Mutations in a minibinder against a bacterial DUF433 domain-containing protein

A single tyrosine is the only aromatic residue in a largely helical site on the target, a bacterial DUF433 domain-containing protein. The binder is an 87-residue minibinder. All structures and binding outcomes here come from computation, and none is an experimental measurement.

Target: MTLNDRASYEIRIVRDPRILAGKPVVKGTRVPVEIVLAKLAENPNVDELFADYPRLTIEDVKACLEYARTLVEHSGRRRRIGGLAGA

Starting binder: SDEEREEILDLIAAILALAFINLPDVDEETAYRIAREIKNALRNGKYPKGYRRAVERAYEELSEQGDEEEYIVLSVLKELAKILANS

Here is the predicted structure of the unmutated complex.
């Protein structure tokens, strides 16, 4: 049911060292995940985003958000665990 | 659609809550409350007083951790700080 949710963003989000120094971008575009998220933080209405980047789909936007959520959750858990163990 | 917009706002709020949970003097309940209030402000285009400093603190704390995987969250926080500085 949700087994492929994590895999779906991995299909849509890629890194290429030649593109923005390896920052994650939406596959098939040069649109960085960070720009998608920054624009959504400014205006959560995706119509402006799609007007600026017409190749993006709503699934691409959701993949950007899931990628970022996973990174924050993973990093926060690692730092708390590491602080307790390394103290 | 309105449903898609709401999903995006929910994901942004989840990302913010995880970022705020990493603040050393913010408990989990407060982190989720602030994230929810920012979500509502994004939906309505109105930003209550005080959130600029909370966003700036979260940015500073995460950037001091030095983990490159968190730069996406840092980009979101940086954009929100700019919006709040201009409001």
């Amino acid at each position: 049911m949700t087994l492929n949710d994590r895999a779906s963003y991995e299909i849509r989000i890629v890194r290429d060292p030649r593109i923005l120094a390896g920052k994650p971008v939406v596959k098939g575009t040069r649109v960085p995940v960070e720009i998608v998220l920054a624009k959504l933080a400014e205006n959560p209405n995706v119509d402006e985003l799609f007007a600026d980047y017409p190749r993006l789909t709503i699934e691409d936007v959701k993949a950007c958000l899931e990628y970022a959520r996973t990174l924050v959750e993973h990093s926060g858990r690692r730092r708390r665990i590491g602080g307790l163990a390394g103290a | 659609s309105d449903e898609e917009r709401e999903e995006i706002l929910d994901l942004i709020a989840a990302i913010l809550a995880l970022a705020f949970i990493n603040l050393p003097d913010v408990d989990e309940e407060t982190a989720y409350r602030i994230a929810r209030e920012i979500k509502n402000a994004l939906r309505n285009g109105k930003y209550p007083k005080g959130y600029r400093r909370a966003v700036e603190r979260a940015y500073e704390e995460l950037s001091e951790q030095g983990d490159e995987e968190e730069y996406i969250v840092l980009s979101v926080l940086k954009e929100l700080a700019k919006i709040l500085a201009n409001s």

The binder initially lays helix 1 against target L40, I58 and L65 through E73, and helix 4 against target P24 and V33 through E42. Each step mutates the incumbent, the best design so far, and is compared with it.

Step 1. I15M in the binder leaves predicted binding as it is. In helix 1, isoleucine rests against target A68 and R69, whereas methionine keeps only A68. Binder I72 also loses A68. A flexible hydrophobic chain seems to serve about as well as a branched one, and the starting design remains the incumbent.

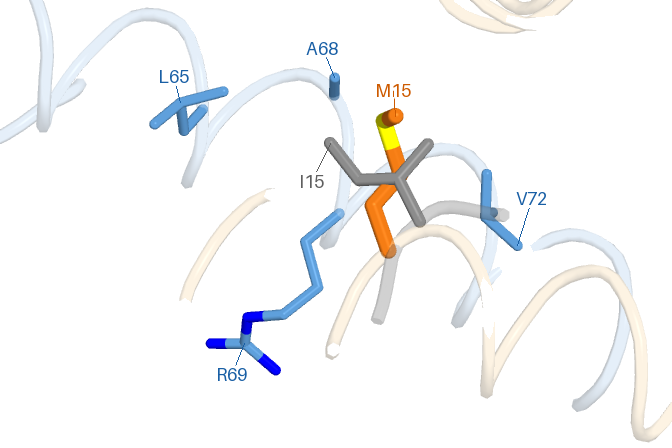
Binder I15M near target L65, A68, R69 and V72, with the old side chain gray, the new one orange and target residues blue. Dashes in these pictures mark polar contacts in a single prediction; the text goes by what most predictions agree on, which may be fewer bonds.

Step 2. For I12E+Y71M+S75Q, the computed verdict on binding is much worse. Binder I12 in helix 1 originally meets target L40; in helix 4, Y71 meets target K23, P24 and E34, and S75 meets E34. The variant cannot be placed reliably, so its contacts are unknown. A charge beside a leucine and the loss of an aromatic ring are both plausible costs, but they cannot be separated. The set is discarded.

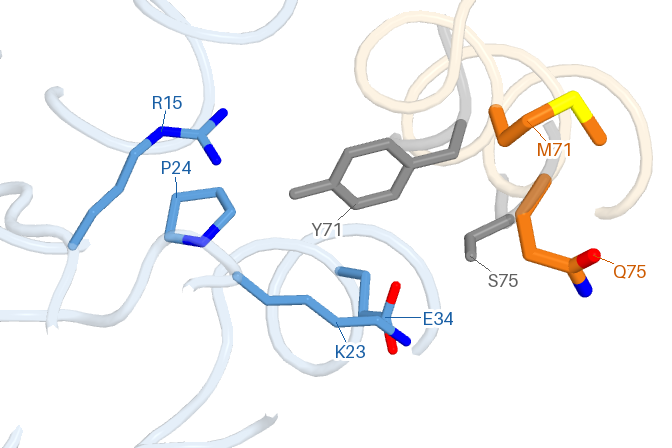
Binder Y71M and S75Q with target R15, K23, P24 and E34.

Step 3. What E70Q+S75K+I83N produces in the prediction is essentially unaltered binding. All three lie in helix 4. Binder Q70 preserves the hydrogen bond to target S75, and K75 lies against target E34 without forming a salt bridge. N83 stays on target E42 and adds a hydrogen bond to the A41 backbone. Hydrophobic contacts are both gained and lost elsewhere, and the incumbent stays.

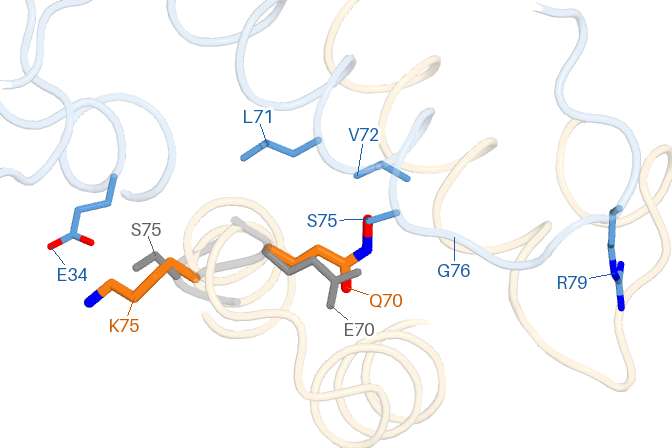
Binder E70Q and S75K with target E34, L71, V72, S75, G76 and R79.

Step 4. Predicted binding after A14V+Y71V+V76A is worse than that of the incumbent. Binder A14 has no persistent target contact, while Y71 covers target K23, P24 and E34, and V76 sits on target L37. No dependable arrangement emerges for the variant, which is dropped. Shrinking two helix 4 side chains may remove needed packing, although no single mutation can be blamed.

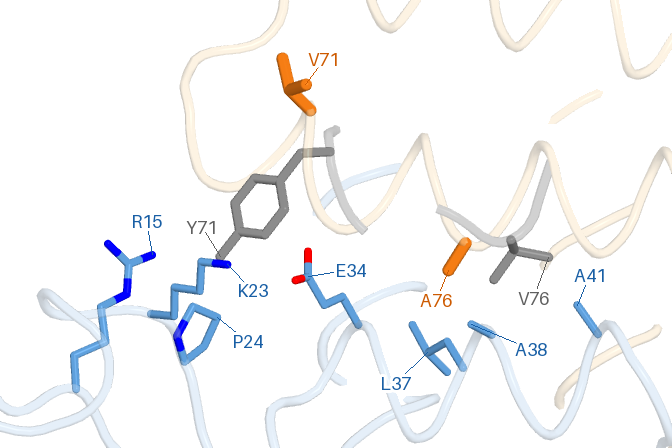
Binder V76A and Y71V with target R15, K23, P24, E34, L37, A38 and A41.

Step 5. The E70Q variant is expected to leave the binder just as able to bind the target. Alone, the glutamine trades its predecessor's hydrogen bond to target S75 for one to the backbone of target L71. As in step 3, the negative charge appears dispensable at this end of helix 4. The incumbent keeps E70.

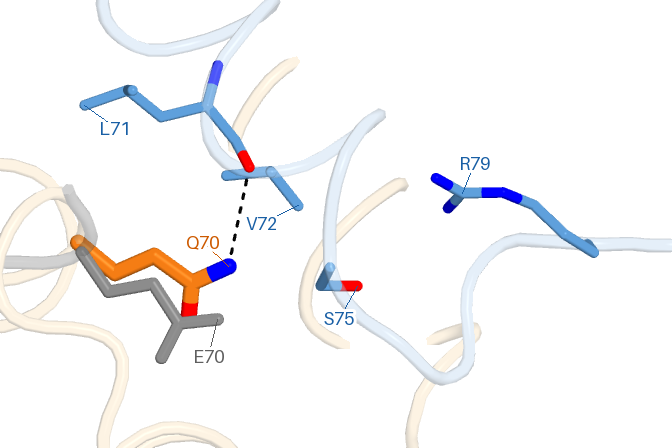
Binder E70Q beside target L71, V72, S75 and R79.

Step 6. Applied to this binder, R5Q is predicted to be beneficial for binding. The arginine, early in helix 1, only grazes target P44 and N45, whereas glutamine hydrogen-bonds to the backbone of target P44 and V46. The binder shifts: its I8, L11 and L18 gain target I58, K62 and R69, respectively, while its I12, Y71 and I72 each lose a contact. The shorter, neutral amide probably fits the exposed backbone better. This variant becomes the incumbent.

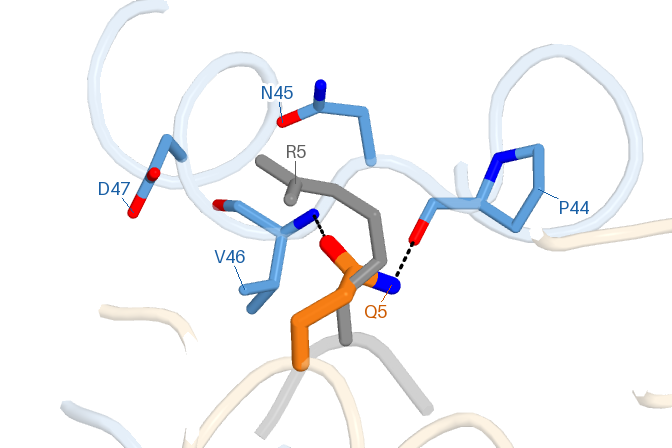
Binder R5Q beside target P44, N45, V46 and D47.

Step 7. L80F in the binder makes no real difference to modelled binding. Both side chains reach from helix 4 to target A41. The larger ring finds no additional partner, which may explain why its extra hydrophobic surface brings nothing. L80 is retained.

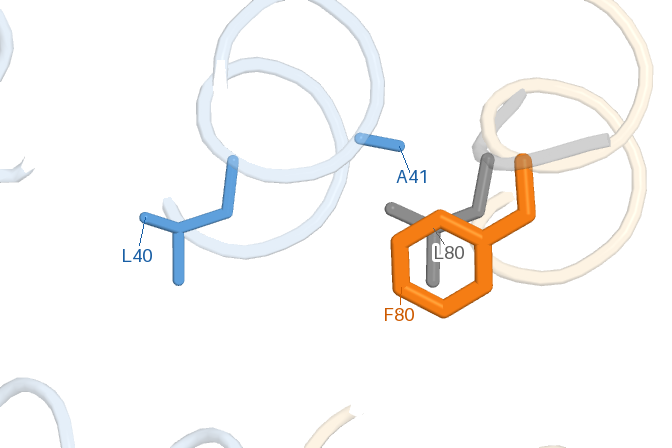
Binder L80F near target L40 and A41.

Step 8. With E4D, the computed verdict on binding is an improvement. Aspartate keeps the glutamate's contact with target I58 and adds a salt bridge to target K62, suggesting that the shorter chain positions its carboxylate better. Across the interface, binder I72 gains target V33 and L37, and binder S75 hydrogen-bonds to the backbone of target E34. D4 is carried forward.

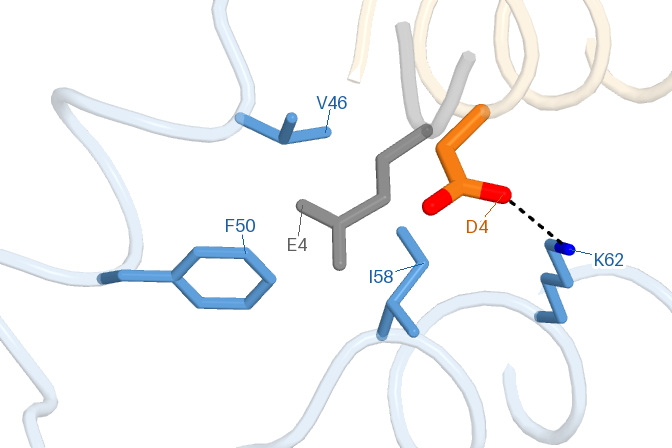
Binder E4D with target V46, F50, I58 and K62.

Step 9. What S75A produces is weaker predicted binding. Alanine lacks the hydroxyl that links helix 4 to the backbone of target E34, and it makes no lasting contact in its place. Binder I8 and I15 also lose target K62 and A68, respectively. The missing hydrogen bond is a likely cause, and serine stays.

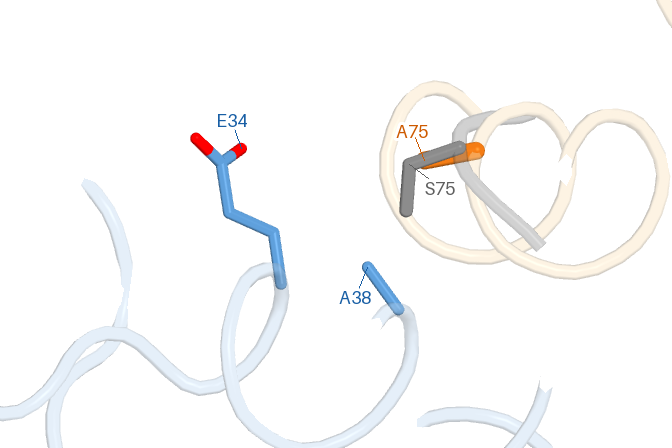
Binder S75A beside target E34 and A38.

Step 10. Modelled binding after L18K falls below that of the incumbent. Leucine in helix 1 touches target V72 and E73; lysine forms a salt bridge with E73 but gives up V72. The bond from binder S75 to target E34 also disappears. An ion pair, competing with water, apparently fails to repay the lost hydrophobic contact. L18 is kept.

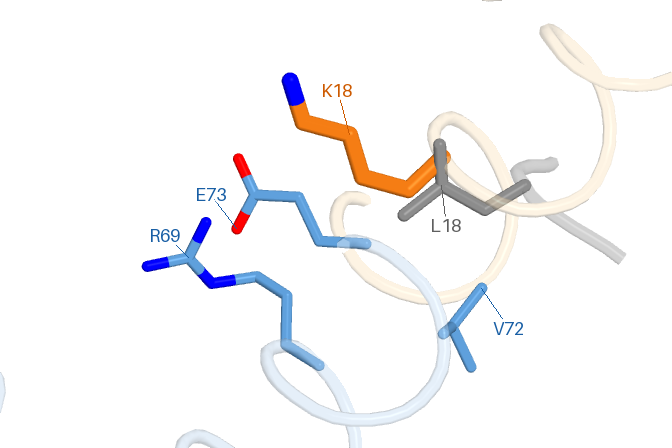
Binder L18K with target R69, V72 and E73.

Step 11. The E69D+V76I+I83V variant is predicted to leave the binder far better able to bind. In the loop before helix 4, binder D69 retains the salt bridge to target R15 and the contact with target L71. Binder I76 stays on target L37 with one more carbon, while V83 withdraws from target E42 and only skims it and A41. Binder I72 loses L37. These modest contact changes do not explain so large a gain or single out a mutation. All three enter the incumbent.

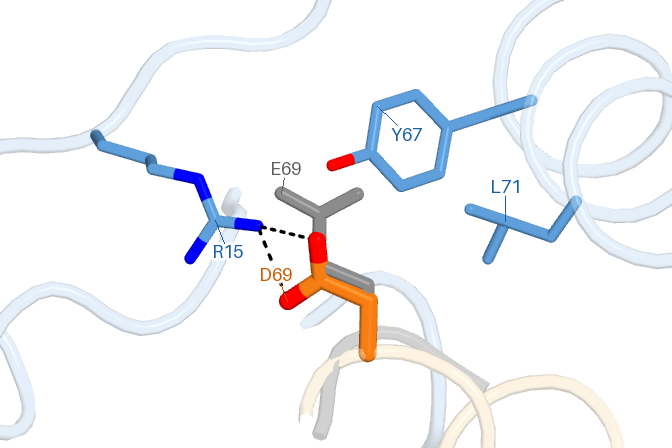
Binder E69D with target R15, Y67 and L71.

Step 12. Applied to the incumbent, L11M is computed to be neutral for binding. Methionine lies against target K62, L65 and E66, as leucine does, although nearby binder I8 loses K62. Either hydrophobic chain seems adequate at this helix 1 position, and the mutation is not adopted.

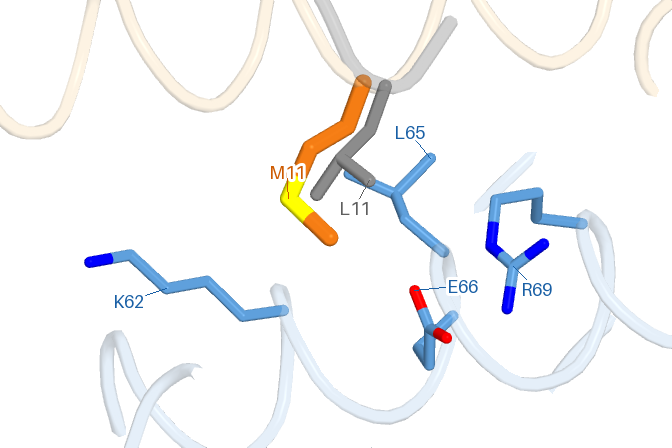
Binder L11M with target K62, L65, E66 and R69.

Step 13. N22K+E61K+L62I in the binder strengthens predicted binding. At the end of helix 1, N22 is only marginally in contact, whereas K22 lies along target V72 and S75 and hydrogen-bonds to their backbone. In helix 3, position 61 stays clear of the target and position 62 merely brushes target S75. Binder D67 gains a hydrogen bond to that serine. The contacts point toward K22, whose amine suits exposed carbonyls at a helix end, but its effect is not isolated. All three are carried forward.

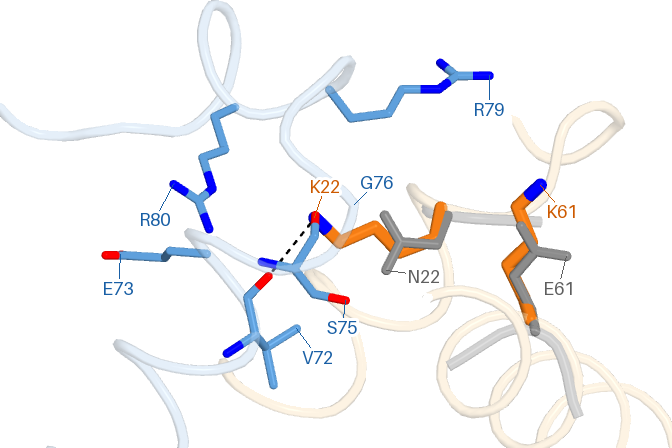
Binder N22K and E61K with target V72, E73, S75, G76, R79 and R80.

Step 14. For Q5R+D69E+S75A, the predicted verdict is that binding worsens. Binder R5 loses the backbone hydrogen bonds to target P44 and V46, and A75 touches target E34 without bonding to it. Binder E69 keeps the salt bridge to target R15 and adds a hydrogen bond to target Y67, while binder I8 loses target V46, I58 and K62. Steps 6 and 9 suggest that positions 5 and 75 could account for the decline, leaving D69E unresolved. The incumbent stands.

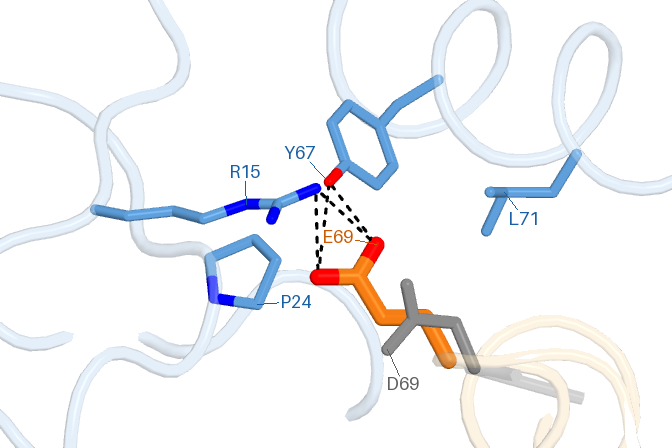
Binder D69E with target R15, P24, Y67 and L71.

Step 15. What D4L produces is much weaker computed binding. Leucine settles against target V46, V61 and K62, giving up I58 and the salt bridge to K62. The binder moves, Q5 loses both backbone hydrogen bonds, and binder E7 no longer rests on K62. New hydrophobic contacts seem a poor exchange for this polar anchoring of helix 1, so D4 remains.

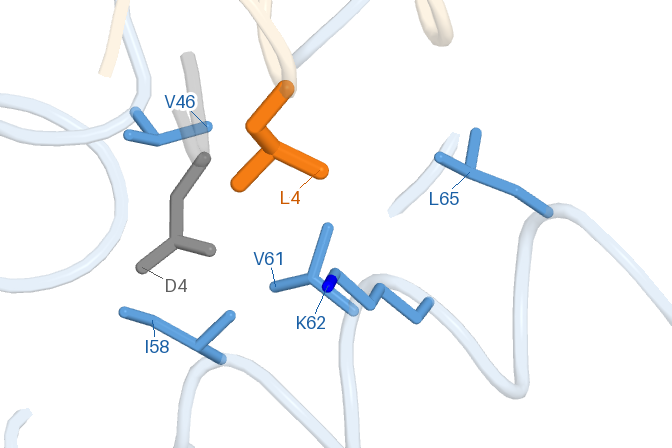
Binder D4L with target V46, I58, V61, K62 and L65.

Step 16. Predicted binding after A14E+V73M+S75Q is far worse than that of the incumbent. Binder E14 gains a salt bridge to target R69, which alanine scarcely reaches. However, M73 keeps target V72 while losing L71, and Q75 forfeits the backbone bond to target E34. The binder shifts, and its L11, I15 and D67 each lose a contact. Longer side chains may displace helix 4, though the tolerance of lysine at 75 in step 3 argues against size alone. None is kept.

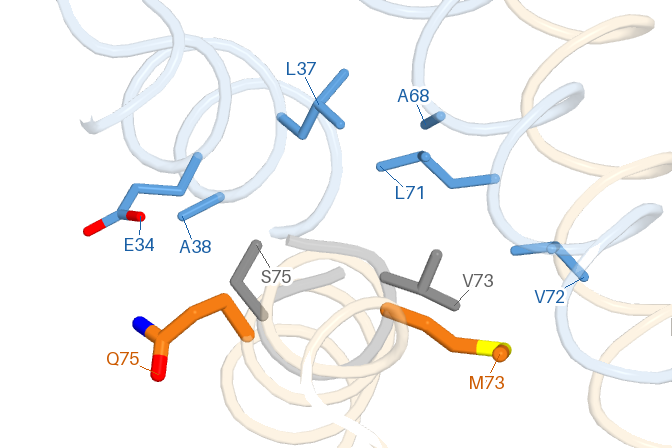
Binder V73M and S75Q with target E34, L37, A38, A68, L71 and V72.

Step 17. The D69N+V73P+E79N variant is expected to leave the binder about as able to bind as before. Binder N69 loses the salt bridge to target R15, but neighbouring binder E68 forms one, possibly compensating. P73 keeps valine's contacts with target L71 and V72, and early positions in a helix often tolerate proline. N79 retains target A38 but not A41. The incumbent is unchanged.

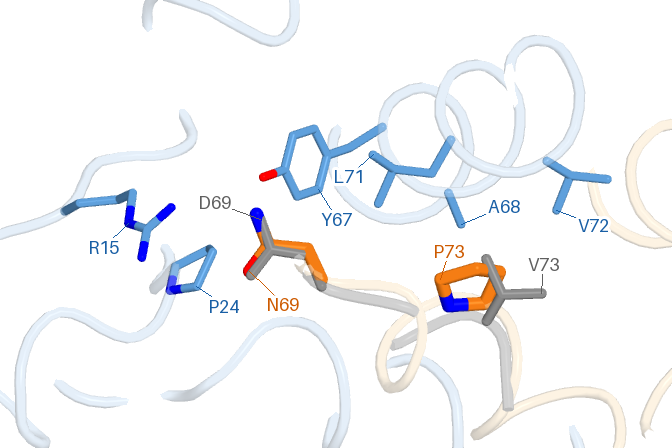
Binder V73P and D69N with target R15, P24, Y67, A68, L71 and V72.

Step 18. Applied to the incumbent, I72L is predicted to be detrimental to binding. Leucine keeps isoleucine's contacts with target P24, E34, Y67 and L71 and adds V33. Along helix 4, however, binder V73 loses target L71, binder S75 loses its backbone hydrogen bond, and binder E79 loses target A38. The altered branching probably changes how the helix seats. I72 stays.

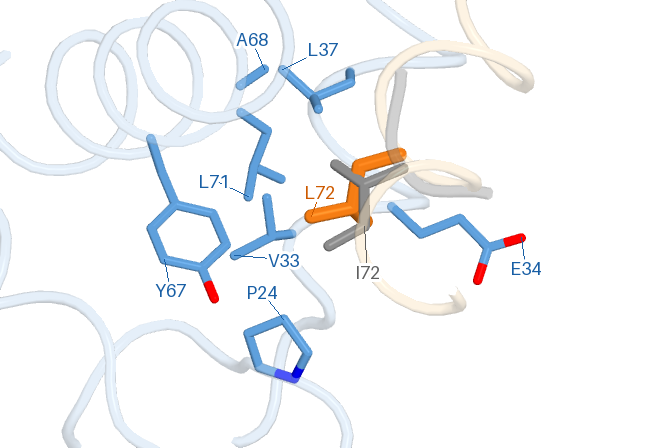
Binder I72L with target P24, V33, E34, L37, Y67, A68 and L71.

The best design is that of step 13, carrying E4D+R5Q+N22K+E61K+L62I+E69D+V76I+I83V. Its interface is modelled with confidence, and its predicted binding is far better than that of the starting design.

Final binder: SDEDQEEILDLIAAILALAFIKLPDVDEETAYRIAREIKNALRNGKYPKGYRRAVERAYEKISEQGDEDEYIVLSILKELAKVLANS

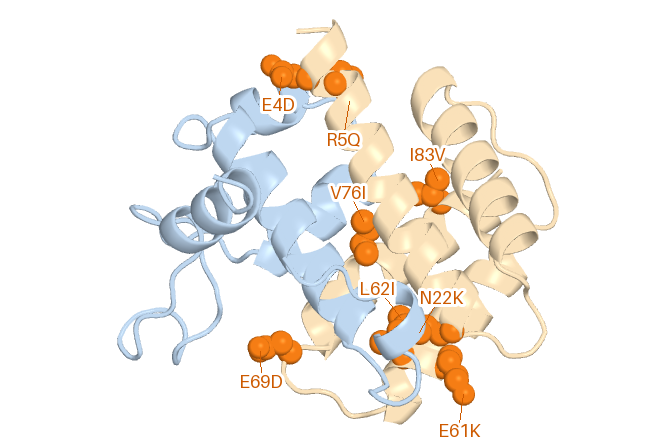
The final complex, with the target pale blue, the binder pale orange and side chains that differ from the start shown as orange spheres.

Against this target, the predictions favor a hydrophobic helix 1 face with polar anchors at its ends. Binder I8, L11, I15 and L18 cover the target surface from L40 and I58 through L65 to V72, with methionine tolerated at 11 and 15. At one end, a short acid at binder position 4 pairs with target K62, and glutamine at 5 bonds to the backbone of target P44 and V46. At the other, binder K22 reaches the backbone of target V72 and S75, although its support comes from a combined step.

On helix 4, the predictions favor isoleucine at 72 against target P24, Y67 and L71, and serine at 75 for the backbone of target E34. Less certainly, they favor a compact residue at 73, isoleucine at 76 on target L37, and an acid in the preceding loop for target R15. They disfavor leucine at binder positions 4 and 72, lysine at 18 and alanine at 75. Both sets that replace binder Y71 and both that introduce Q75 also fare poorly, with the cause unassigned. An added contact or salt bridge is not expected to help when existing packing and backbone hydrogen bonds are lost in exchange.